# Nanobody substitutions against an SseB N-terminal domain-containing protein

The target is an SseB protein N-terminal domain-containing protein from Acetobacteraceae.

Target sequence: MLEPFELADIKAGLRDGGKILGVFIVARPDSDEGPVFVVYFRADWTQSRTFRILSRFRTEGVRTYKNLGSLYKTIRSIGYDGRITIYPSGDNALHTFVGVLPEDLGDHPADMVTSEGDKE

Starting nanobody, numbered sequentially: EVQLVESGGGVVQPGGSLRLSCAASGFTISDYNVYWYRQAAGIERELIASIAYSGFTEYVKSVKGRFTISRDNSENTMYLQMNSLRAEDTGLYYCATTRNTYNPDDDEEHWGQGTLVTVSS

The predicted pose of the binder on its target:
Amino acid sequence: MLEPFELADIKAGLRDGGKILGVFIVARPDSDEGPVFVVYFRADWTQSRTFRILSRFRTEGVRTYKNLGSLYKTIRSIGYDGRITIYPSGDNALHTFVGVLPEDLGDHPADMVTSEGDKE
Amino acid sequence: EVQLVESGGGVVQPGGSLRLSCAASGFTISDYNVYWYRQAAGIERELIASIAYSGFTEYVKSVKGRFTISRDNSENTMYLQMNSLRAEDTGLYYCATTRNTYNPDDDEEHWGQGTLVTVSS
């Protein structure tokens, strides 16, 4: 599996003349503070057809945003001026994309051995 | 006619090295992203390394530091240098090239037929 995709990687590709080809946002349900947002990018220098989720520096996990305005400014600051679609987590349209993480697809661990039941 | 032809596969001992080549014909690789995939028996084909048309490189953790992807646009050829080979590196190695578009369904994609690498004592 490739290393997580960081903002620095996006900026480097842009400096080399690359283009961001598509962007979408997923609104993840969260606890009492409302949803958090994650962003997926597709570029002309990355794997074909594949969206990559923006991560924190050096695999510290997925970068999340609480404020859409801040996320919008970040997306525009890298020079992407196309459409940005916001999907709720589990939206059926997300299944049409390659690279969407399972937690954003609405997949449930229904087939997993339950952690509460593993005391036998 | 567009073709990618891999070569350089073979049998090698653990700790050994191989250099794979992928020669392109019918198009100029300078505008394309280049990838190496591998497929072990019974496993899905996995991306292991990439080099963008701009020169940006990425590697999966299992090969990072041991494998080096490169391209020679003047020879219309791409390479994978594999060092410190392990038994788990055994598999069929494919090169691929892509040109990504705004509509991902229209992405150009070309594949080689694969070259076999066997790492055994």

All structures and binding changes here are computed predictions, not laboratory measurements.

## Design 1: D107A

If the binder takes on D107A, its engagement with the target will likely be severely impaired. In the starting baseline, CDR3 Asp107 hydrogen-bonds to target Ser48 and the backbone of Arg49. Alanine's side chain can make neither bond, and no reliable binding pose emerges, suggesting that the carboxylate anchors this loop.

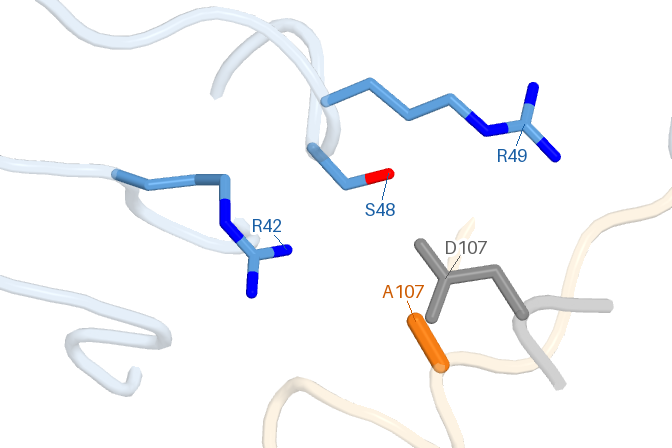
D107A beside target Arg42, Ser48 and Arg49, with the old side chain gray, the new one orange and target residues blue. Only one of the repeated predictions is pictured each time, with dashes for its possible hydrogen bonds; the description keeps to bonds found in a majority of the models.

## Design 2: S54I

When S54I is applied, predicted binding strengthens greatly. Ser54 in CDR2 rests against target Asp16, while isoleucine also reaches Gly13 and Trp45. The larger nonpolar side chain probably helps by burying more surface beside the tryptophan. Binder Asn100 and Glu109 also gain contacts with target Ser48, and S54I joins the baseline.

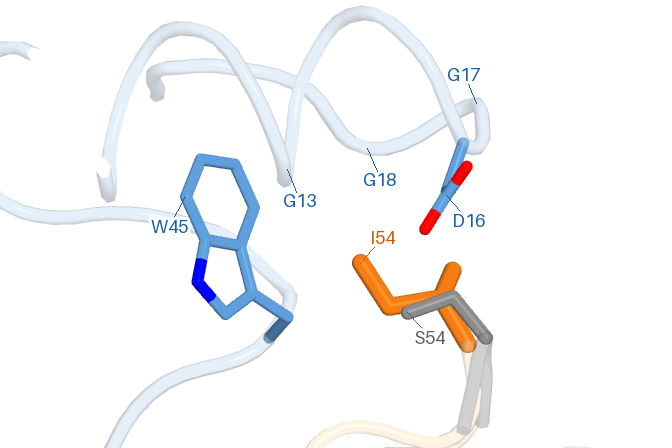
S54I with target Gly13, Asp16 and Trp45.

## Design 3: N100K

For N100K, the predicted direction of binding is steeply downward. CDR3 Asn100 hydrogen-bonds to the backbone of target Ala43 and Thr46. Lysine still finds partners there, but binder Tyr102, Asp107 and Glu109 each lose a hydrogen bond to the target. Its length and charge may unsettle the rest of CDR3, so Asn100 stays.

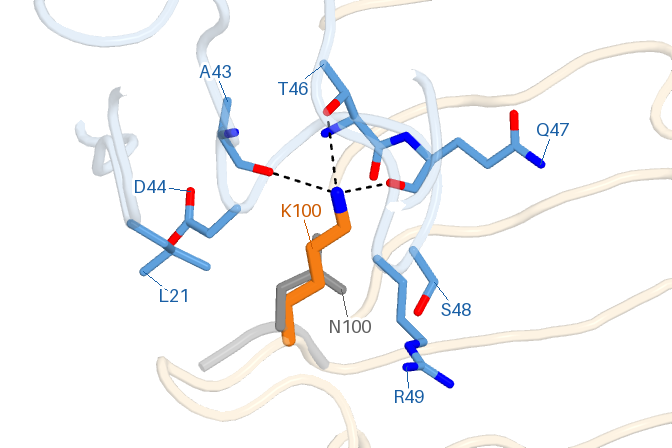
N100K with target Ala43, Thr46 and Gln47.

## Design 4: Y53R

With Y53R, engagement will likely be impaired. CDR2 Tyr53 hydrogen-bonds to target Asp44 and lies against both Asp44 and Trp45. Arginine forms a salt bridge with Asp44 but gives up that packing. The charge pair apparently cannot make up for the ring's fit, and the baseline is unchanged.

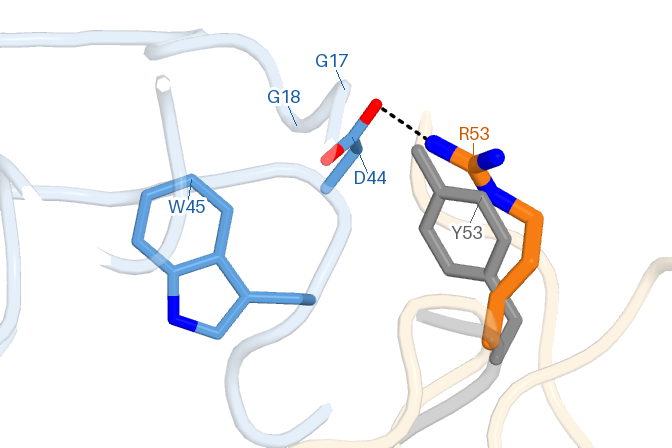
Y53R with target Asp44 and Trp45.

## Design 5: Y59L

When Y59L is applied, binding should persist about unchanged. CDR2 Tyr59 only grazes target Met1, Leu2 and Glu3, and leucine makes no lasting contact. There seems to be little at stake at this edge of the interface. The substitution is not carried forward.

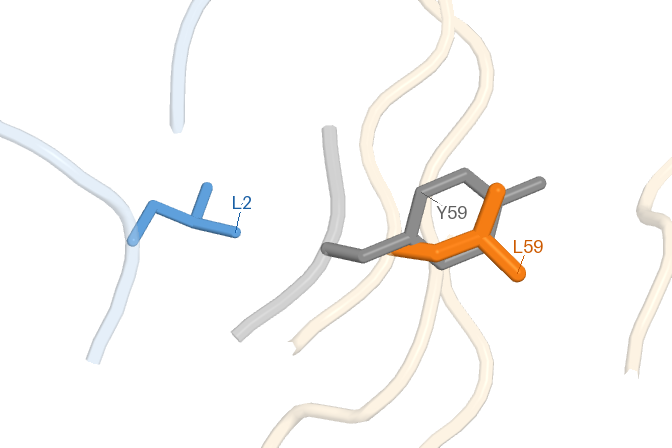
Y59L with target Leu2.

## Design 6: N100Y

N100Y sends predicted binding downward. Tyrosine lies against target Ser48 and Arg49 but lacks asparagine's hydrogen bonds to the Ala43 and Thr46 backbone. Binder Tyr37, Val60 and Thr98 lose contacts too. A compact amide appears to suit this target loop better than a bulky ring, and the baseline keeps it.

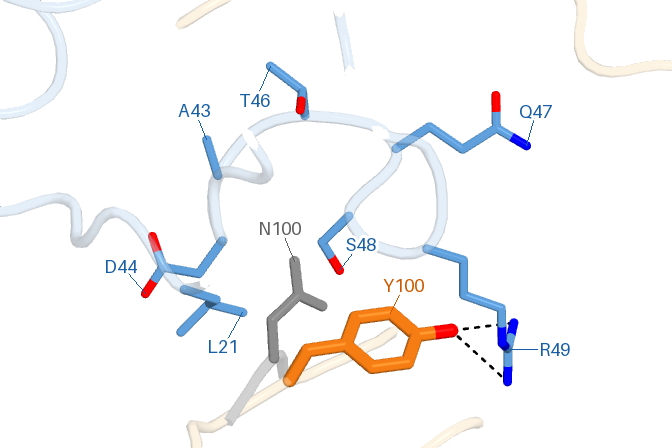
N100Y with target Ala43, Thr46, Ser48 and Arg49.

## Design 7: Y35R

If the binder takes on Y35R, engagement will likely suffer badly. CDR1 Tyr35 hydrogen-bonds to the backbone of target Thr46 and leans on Gln47. Arginine keeps only the hydrogen bond, while binder Tyr37 loses its bond to Gln47 and binder Asn100 its contact with target Ser48. A long, charged side chain may be hard to accommodate here, and it is dropped.

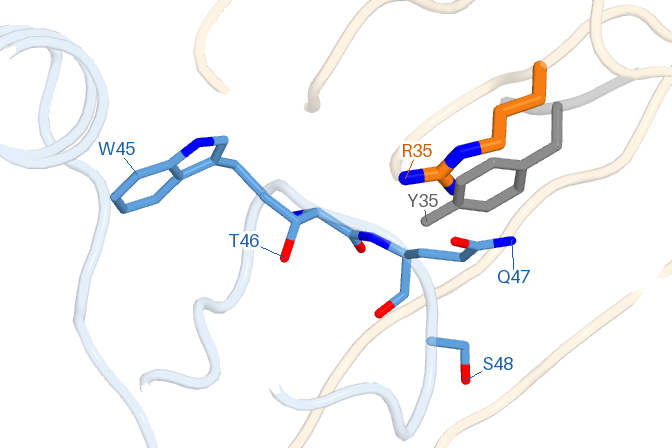
Y35R with target Thr46, Gln47 and Ser48.

## Design 8: Y102D

When Y102D is applied, binding should weaken sharply. CDR3 Tyr102 sits against target Leu21, and its backbone hydrogen-bonds to target Arg42. The aspartate variant cannot be placed on the target with confidence. The cost of putting a charge beside nonpolar Leu21 is one plausible cause. Tyr102 stays.

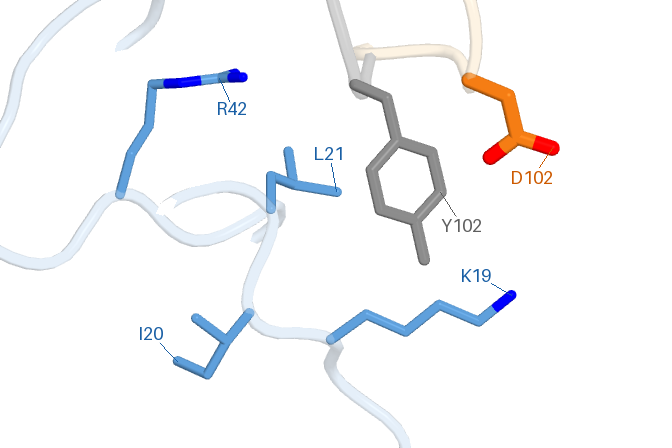
Y102D laid onto the earlier design's pose, with target Leu21 and Arg42.

## Design 9: T101L

For T101L, predicted binding shows no clear movement. CDR3 Thr101 hydrogen-bonds to target Arg42 through its backbone, which leucine does too. Binder Asp107 gains a salt bridge with Arg42 without evident benefit, and the baseline stands.

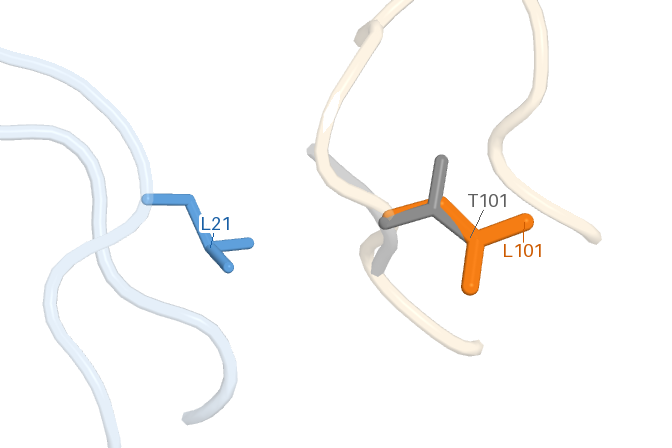
T101L with target Leu21.

## Design 10: E58Y

With E58Y, engagement will likely be reduced. CDR2 Glu58 forms a salt bridge with target Arg52 and rests on Leu2. Tyrosine loses both and merely brushes target Glu3, while binder Tyr37 and Glu109 lose hydrogen bonds. The missing charge pair probably contributes, and glutamate is retained.

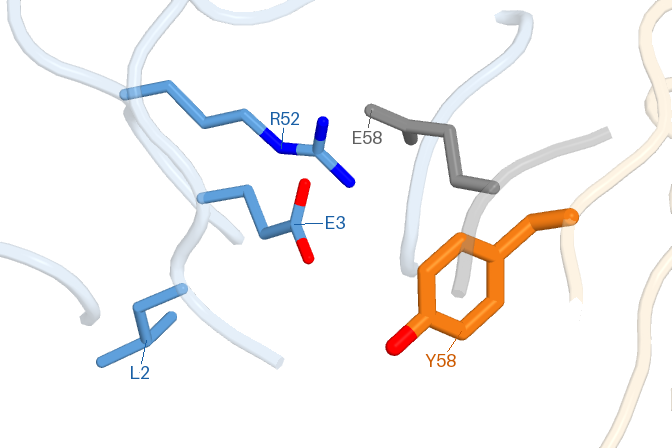
E58Y with target Leu2, Glu3 and Arg52.

## Design 11: Y35S

When Y35S is applied, binding should strengthen. Serine gives up tyrosine's contacts with target Thr46 and Gln47 and makes no stable ones of its own. The gains lie in CDR3: the backbones of Asp105 and Asp107 hydrogen-bond to target Arg49, and Asp107 forms a salt bridge with target Arg42, although binder Asn100 loses contact with target Ser48.

A smaller residue at 35 may give CDR3 room to settle, which is why it pays to look beyond the substituted position. The baseline now carries S54I and Y35S.

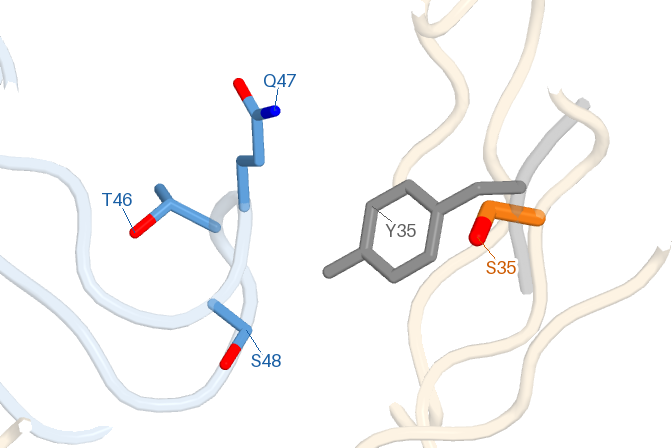
Y35S with target Thr46, Gln47 and Ser48.

## Design 12: Y102A

Y102A leaves predicted binding roughly level. Alanine only skims target Leu21 and Arg42, where tyrosine provides packing and a backbone hydrogen bond. The ring thus seems dispensable, which points to charge as the trouble with Y102D, although that design uses an earlier baseline. Alanine is not adopted.

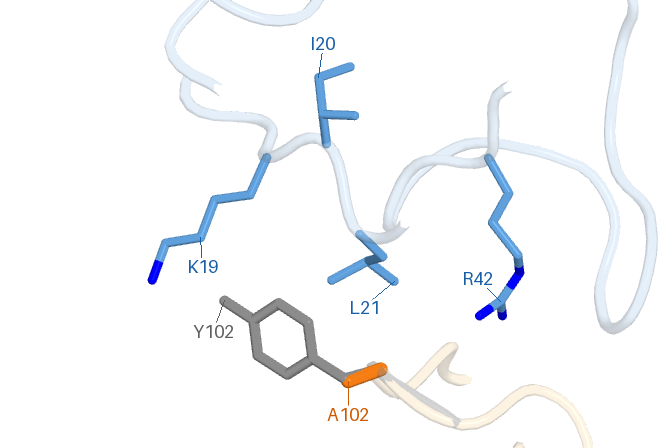
Y102A with target Leu21 and Arg42.

## Design 13: Y53I

If the binder takes on Y53I, engagement will likely be impaired. Isoleucine hardly reaches target Asp44, losing tyrosine's hydrogen bond there and its packing with Trp45. Binder Asn33 and Phe56 also lose their Trp45 contacts. Tyr53 appears to support a cluster around that tryptophan, and it stays.

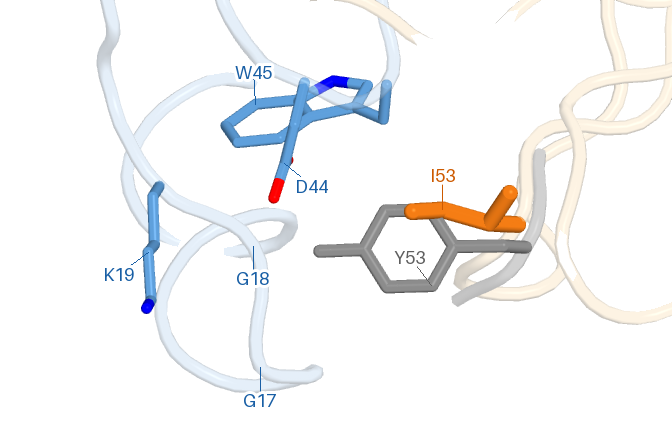
Y53I with target Asp44 and Trp45.

## Design 14: T101P

When T101P is applied, binding should weaken drastically. No dependable pose is obtained. Threonine binds target Arg42 through its backbone, and proline both removes the amide hydrogen and restricts backbone geometry. Either change could disrupt this part of CDR3, so the baseline keeps threonine.

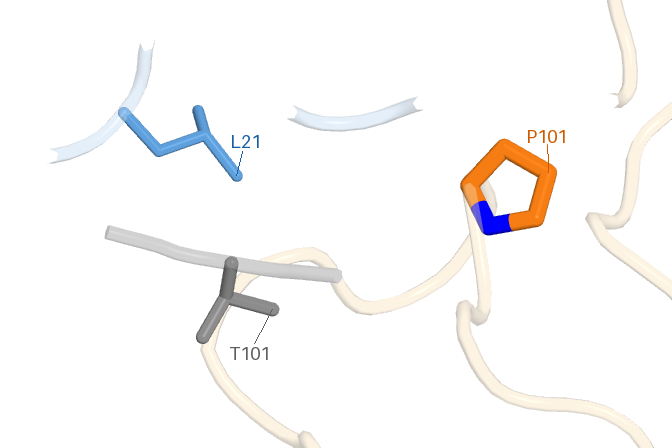
T101P laid onto the earlier design's pose, with target Leu21.

## Design 15: N33H

For N33H, the predicted direction is sharply downward. CDR1 Asn33 hydrogen-bonds to the backbone of target Asp44 and nestles against Trp45. Histidine loses both contacts and touches target Thr46 instead. Its ring probably cannot fit where the smaller amide does, and it is rejected.

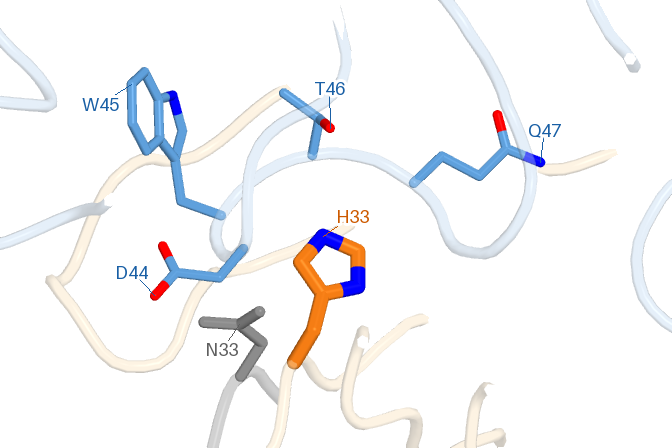
N33H with target Asp44, Trp45 and Thr46.

## Design 16: E58W

With E58W, engagement will likely be severely impaired. Tryptophan cannot replace glutamate's salt bridge with target Arg52, and its bulk may crowd target Leu2. With no trustworthy pose for the variant, that explanation remains tentative. Glu58 stays.

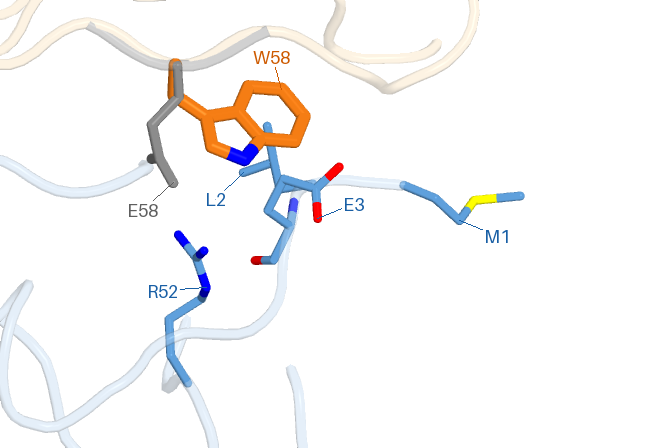
E58W laid onto the earlier design's pose, with target Leu2 and Arg52.

## Design 17: T101S

When T101S is applied, binding should hold about steady. Serine preserves the backbone hydrogen bond to target Arg42, although binder Asp105 and Glu109 each lose a contact with target Arg49. As with leucine, the backbone seems to matter more than the side chain. The baseline is unchanged.

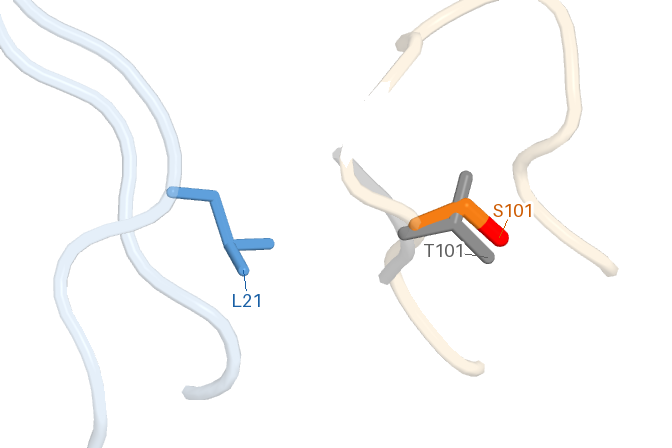
T101S with target Leu21.

## Design 18: N33V

N33V moves predicted binding downward. Valine still touches target Trp45 but cannot supply asparagine's hydrogen bond to the Asp44 backbone. Binder Tyr53 loses its Trp45 contact, and binder Asp105 and Asp107 lose their backbone bonds to target Arg49. The retained packing may explain why valine costs less than histidine, but Asn33 stays.

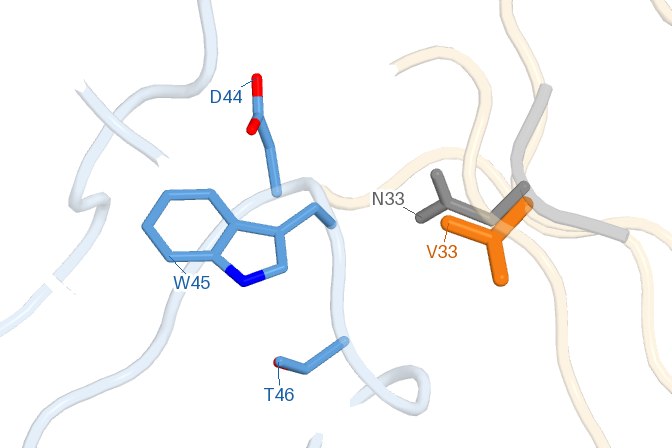
N33V with target Asp44 and Trp45.

## The best design and what the predictions favor

The best design is Design 11, which combines S54I and Y35S. It is predicted to bind far better than the start, with a confidently modelled interface.

Final sequence: EVQLVESGGGVVQPGGSLRLSCAASGFTISDYNVSWYRQAAGIERELIASIAYIGFTEYVKSVKGRFTISRDNSENTMYLQMNSLRAEDTGLYYCATTRNTYNPDDDEEHWGQGTLVTVSS

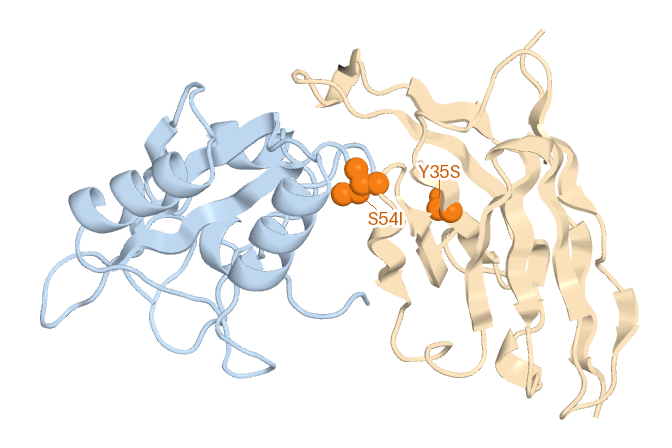
The whole final complex, with the target pale blue, the binder pale orange and the side chains changed by S54I and Y35S as orange spheres.

The predictions favor a binder that grips the target from Arg42 to Arg49 and surrounds Trp45. Around that tryptophan, they prefer nonpolar isoleucine at binder position 54, alongside Ala52 and Phe56, with Tyr53 and Asn33 each combining packing with a hydrogen bond to target Asp44.

Elsewhere, they favor a compact amide at binder position 100 to meet the target backbone, aspartate at 107 facing target Arg42, Ser48 and Arg49, and glutamate at 58 to pair with target Arg52. At binder position 35, small serine is preferred even though it makes no steady contact.

There is modelled tolerance in the binder for leucine at 59, leucine or serine at 101, and alanine at 102. The predictions argue against arginine at 35, large aromatics at 58, lysine or tyrosine at 100, proline at 101 and aspartate at 102, as well as every replacement tried for Asn33, Tyr53 and Asp107.